A nanobody against the ParE toxin

The target is the ParE toxin of a type II toxin-antitoxin system, parDE, from Azospirillaceae: MYAIFIRSEALTDMKEARDWYDSQSIGLGDRFYEALTLAFARIAETPYIFPTVQGDIHRALIRRYPYALFFEIDGQNIYILACAHTRRDPRHRPH

The starting nanobody, numbered sequentially rather than by an antibody scheme: QVQLQESGGGLVQAGGSLRLSCAASGTISSDDQMGWYRQAPGKEREFVATIIGEGLTNYADSVKGRFTISRDNAKNTVYLQMNSLKPEDTAVYYCAVFPDTRSPLGYWGQGTQVTVSS

The site combines an N-terminal strand of the toxin, including Ile4, Phe5 and Ile6, with helical surfaces bearing Leu11, Lys15, Tyr33, Leu36 and Phe40. The nanobody's CDR1 and CDR3 hydrogen-bond to the strand's backbone, while CDR2 lies against the helices. All structures and binding changes here are computed, not measured. Each variant is compared with the reference, the best design so far, initially the starting nanobody.

One would expect the p.Leu56Arg variant, in CDR2, to bind more weakly than the reference. Leu56 rests against the toxin's Tyr33, Leu36 and Phe40, and with arginine no reliable pose emerges. A charge is probably costly to bury in this hydrophobic patch.

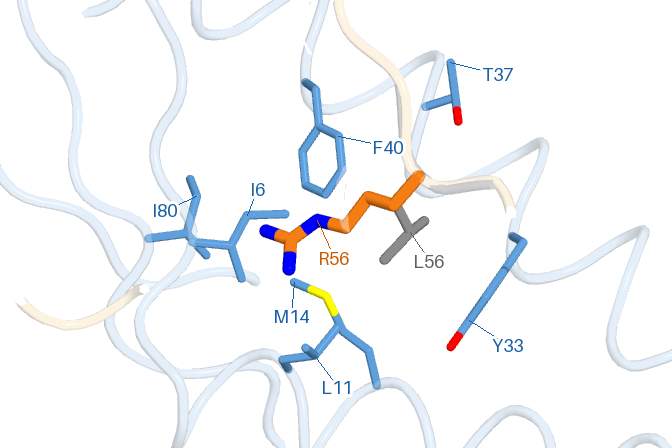
p.Leu56Arg overlaid on the earlier pose near the toxin's Tyr33 and Phe40, with the old side chain gray, the new one orange and target residues blue. Each close-up shows one of several predicted models, with close polar atoms joined by dashes; only those that persist from model to model count as bonds in the text.

Carrying p.Asp31Phe in CDR1, the binder is predicted to bind worse. Asp31 touches the toxin's Leu11 and forms a salt bridge with Lys15. Phenylalanine cannot pair with that charge, which may be why the variant's placement becomes uncertain.

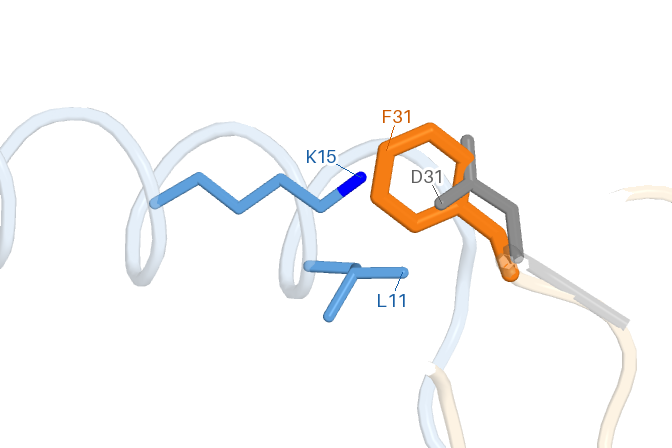
p.Asp31Phe overlaid on the earlier pose, with target Leu11 and Lys15.

Let's talk about p.Leu56Gln. It hurts predicted binding, again leaving no dependable pose. Glutamine is neutral, so the trouble beside the toxin's Tyr33, Leu36 and Phe40 seems to extend to polar groups generally.

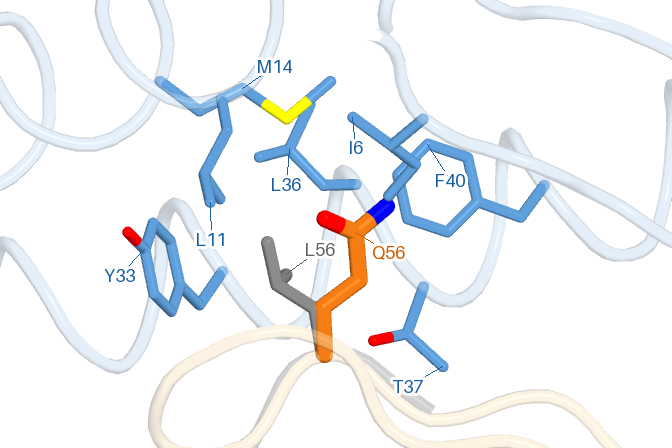
p.Leu56Gln overlaid on the earlier pose, with target residues including Tyr33, Leu36 and Phe40.

The p.Pro104Gly variant, in CDR3, is expected to bind more tightly and becomes the reference. Pro104 only grazes the toxin's Phe5, Asn77 and Tyr79, and glycine makes no persistent contact. The contacts don't explain the gain, though a freer backbone might help the loop settle.

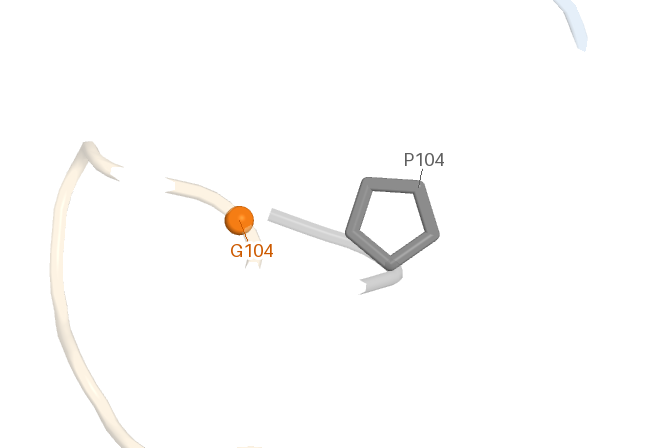
p.Pro104Gly with the old binder overlaid on the new pose and no target residue close enough to draw.

With p.Phe98Tyr in CDR3, the binder is predicted to bind far worse. Phe98 packs against the toxin's Phe5, whereas the tyrosine variant has no convincing pose. The contacts offer no clear reason why one added hydroxyl costs so much in this design.

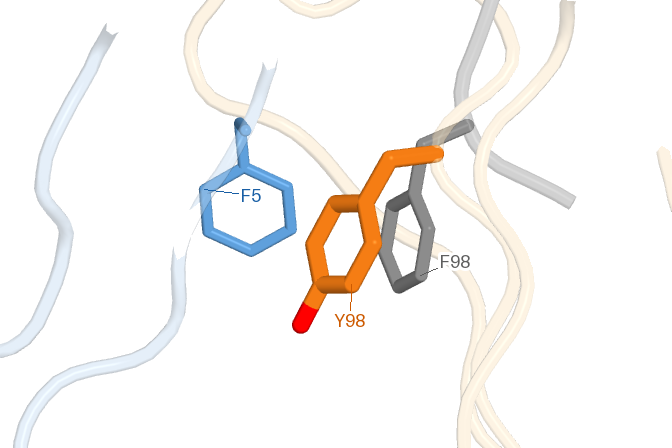
p.Phe98Tyr beside target Phe5.

Consider p.Glu54Leu, in CDR2. It sharply weakens predicted binding. Glu54 forms a salt bridge with the toxin's Arg18, which leucine cannot replace. The pose becomes unreliable, suggesting that this reference depends on the charge pair.

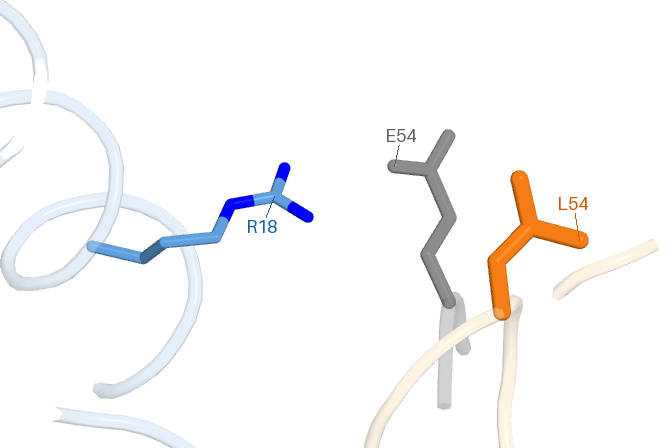
p.Glu54Leu beside target Arg18.

One would expect p.Glu54Arg to bind much more weakly as well. It removes the same salt bridge and would bring a positive charge toward the toxin's Arg18, and no trustworthy pose results. Since leucine fares badly too, losing the acid may be explanation enough.

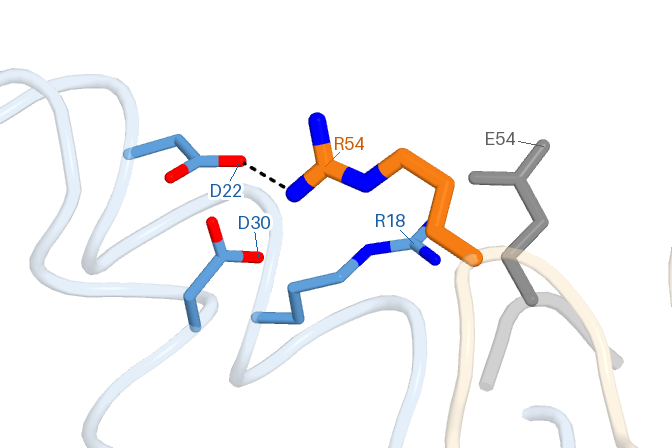
p.Glu54Arg with target Arg18, Asp22 and Asp30.

Carrying p.Ile52Phe in CDR2, the binder is predicted to bind better, and this becomes the reference. Ile52 contacts the toxin's Ile6 and Leu11, while phenylalanine reaches Ile4, Ile6 and Phe40, plausibly filling the space between strand and helix more fully. Framework Phe47 loses its contact with the toxin's Ala3, and the Glu54 salt bridge to Arg18 also goes, so that bridge is evidently not needed in every design.

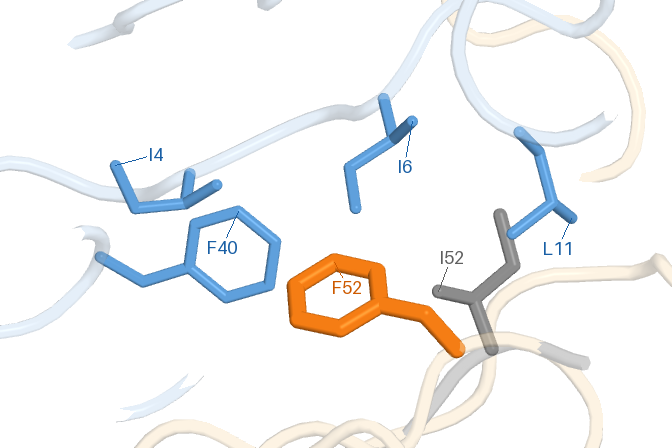
p.Ile52Phe among target Ile4, Ile6, Leu11 and Phe40.

Now take p.Leu56Ser. It greatly weakens predicted binding, and the pose is no longer well defined. In this reference Leu56 covers the toxin's Met14 as well as Tyr33, Leu36 and Phe40. Serine is small and polar, and like arginine and glutamine it presumably cannot replace leucine's hydrophobic packing.

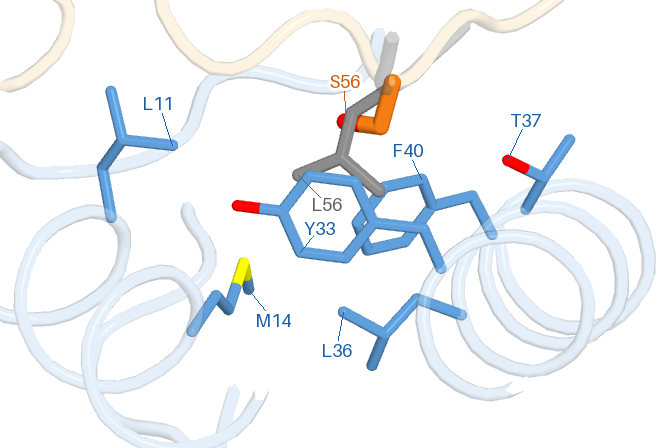
p.Leu56Ser overlaid on the earlier pose, with target residues including Met14, Tyr33, Leu36 and Phe40.

The p.Phe52His variant is expected to bind far more weakly. Phe52 sits against the toxin's Ile4, Ile6 and Phe40, but histidine yields no reliable placement. Because it is also a flat ring, yet smaller and more polar, the pocket appears to favor nonpolar bulk over aromaticity alone.

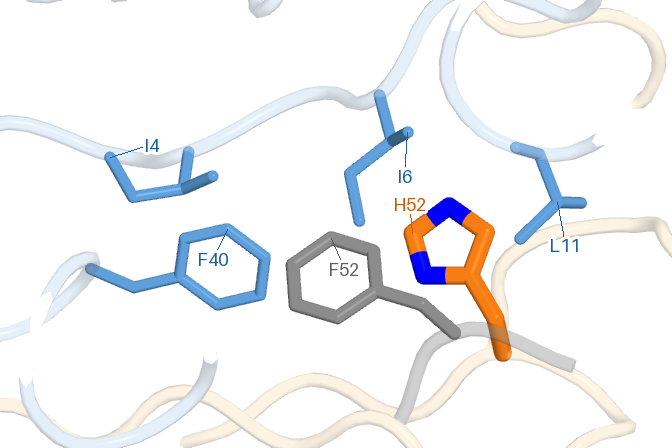
p.Phe52His among target Ile4, Ile6, Leu11 and Phe40.

With p.Tyr59Trp in CDR2, predicted binding is about that of the reference, so tyrosine stays. Tyr59 brushes the toxin's Met1, and tryptophan merely brushes Thr37 instead. The position seems too peripheral for a larger ring to matter.

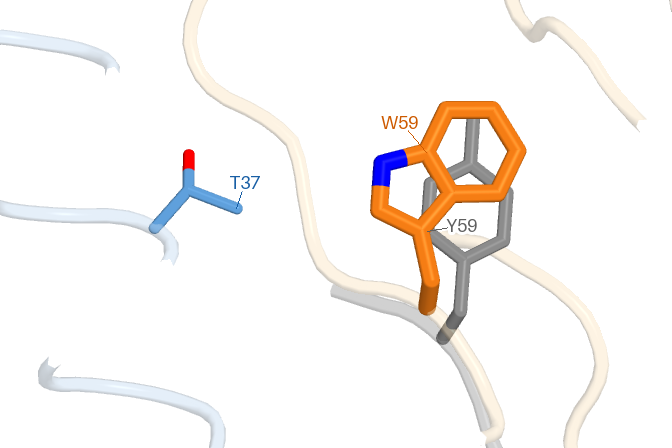
p.Tyr59Trp beside target Thr37.

Let's turn to p.Gln33Trp, in CDR1. It badly hurts predicted binding and leaves the pose uncertain. Gln33 lies against the toxin's Phe5 and hydrogen-bonds to the backbone of Ile6. A bulky indole probably cannot reproduce the amide's fit along the strand edge.

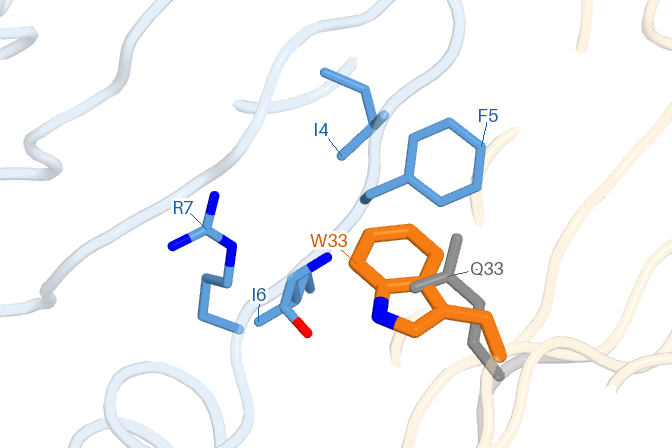
p.Gln33Trp overlaid on the earlier pose, with target Ile4, Phe5, Ile6 and Arg7.

One would expect p.Asn58Phe, in CDR2, to bind more tightly, and it becomes the reference. Asn58 only skims the toxin's Ile4, Phe40 and Ala41, whereas phenylalanine packs against Met1, Phe40 and Ala41, apparently extending the hydrophobic interface. The binder's Asp61 also no longer sits near the like charge of the toxin's Glu45, which may contribute.

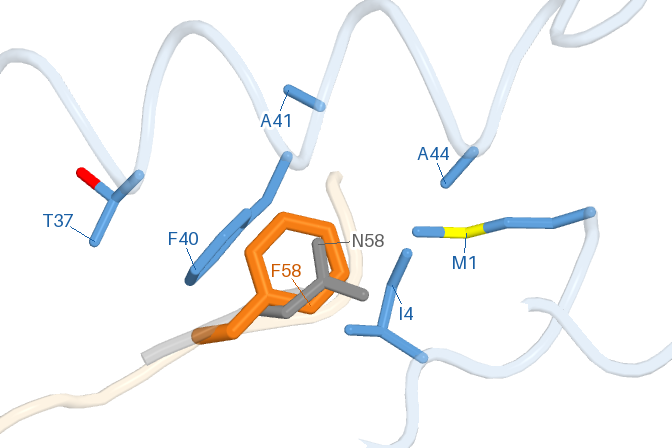
p.Asn58Phe with target residues including Met1, Phe40 and Ala41.

Carrying p.Tyr59Lys, the binder is predicted to bind much like the reference, and the substitution is not kept. Tyr59 has no lasting target contact here, and lysine barely reaches the toxin's Met1. Neighboring Phe58 picks up contacts with the toxin's Ile4 and Ala44, to no evident benefit.

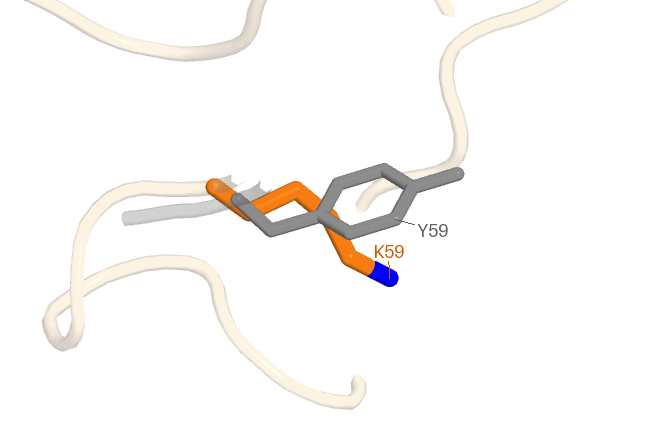
p.Tyr59Lys, with no target residue close enough to draw.

Consider p.Gly53Leu, in CDR2. It improves predicted binding and is carried forward. Gly53 hardly touches the toxin's Leu11, while leucine packs against both Leu11 and Lys15, whose long aliphatic stem can serve as a hydrophobic surface. Asp31 gives up its own contact with Leu11, so leucine seems to take over that patch with a better-suited side chain.

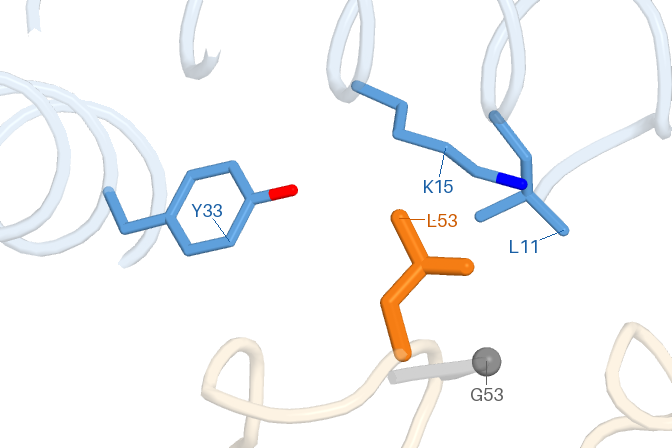
p.Gly53Leu with target Leu11, Lys15 and Tyr33.

Made on this reference, p.Phe98Tyr is expected to bind about as tightly, and phenylalanine stays. Either ring packs against the toxin's Phe5, and the variant adds a backbone hydrogen bond between the binder's Ser103 and the toxin's Tyr79. The same substitution was very costly earlier. Perhaps the three intervening CDR2 substitutions stabilize the pose enough to tolerate it, though none can be singled out.

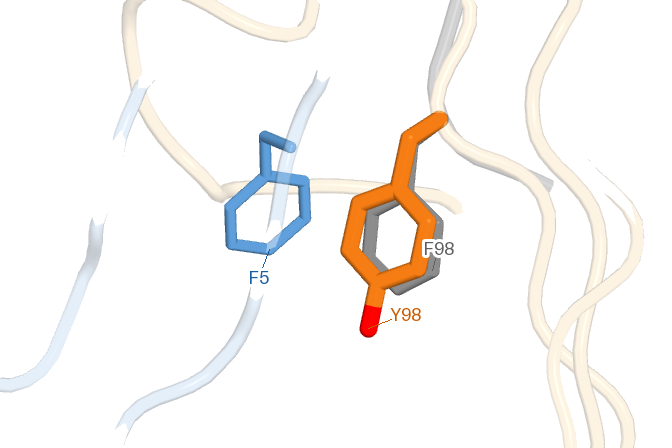
p.Phe98Tyr beside target Phe5.

The best design overall carries p.Ile52Phe, p.Gly53Leu, p.Asn58Phe and p.Pro104Gly. It is predicted to bind far better than the starting nanobody, with a confidently modelled interface: QVQLQESGGGLVQAGGSLRLSCAASGTISSDDQMGWYRQAPGKEREFVATIFLEGLTFYADSVKGRFTISRDNAKNTVYLQMNSLKPEDTAVYYCAVFPDTRSGLGYWGQGTQVTVSS

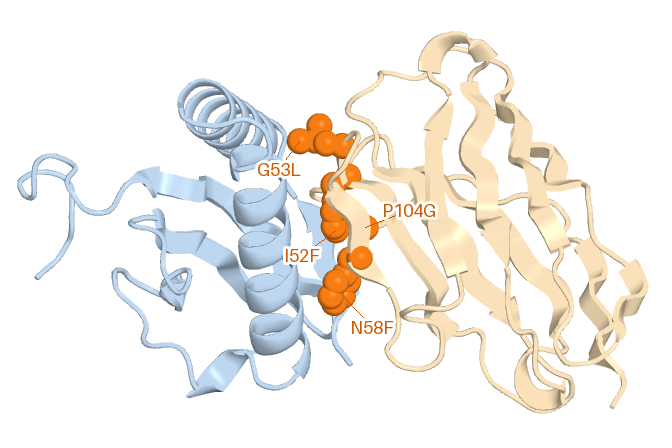
The final complex, with the target pale blue, the binder pale orange and side chains that differ from the start as orange spheres.

Against this toxin, the predictions favor a hydrophobic CDR2. Phe52 meets the toxin's Ile4, Ile6 and Phe40; Leu53 covers Leu11 and Lys15; Leu56 rests on Tyr33, Leu36 and Phe40; and Phe58 reaches Met1, Phe40 and Ala41. Around that core, they favor keeping the binder's acidic Asp31 opposite Lys15, the Gln33 amide along the strand backbone, and a ring at 98 against Phe5, with phenylalanine the safer choice. The binder's Thr101 also hydrogen-bonds to the strand and Arg102 packs against the toxin's Arg7 despite their like charges, but neither was varied. Glycine is preferred to proline at 104, while position 59 appears indifferent.

The predictions argue against polar or charged side chains at 56, histidine at 52, and bulky aromatics in place of Asp31 or Gln33. Replacing Glu54 also calls for caution, although it was tested only while its salt bridge to the toxin's Arg18 was present.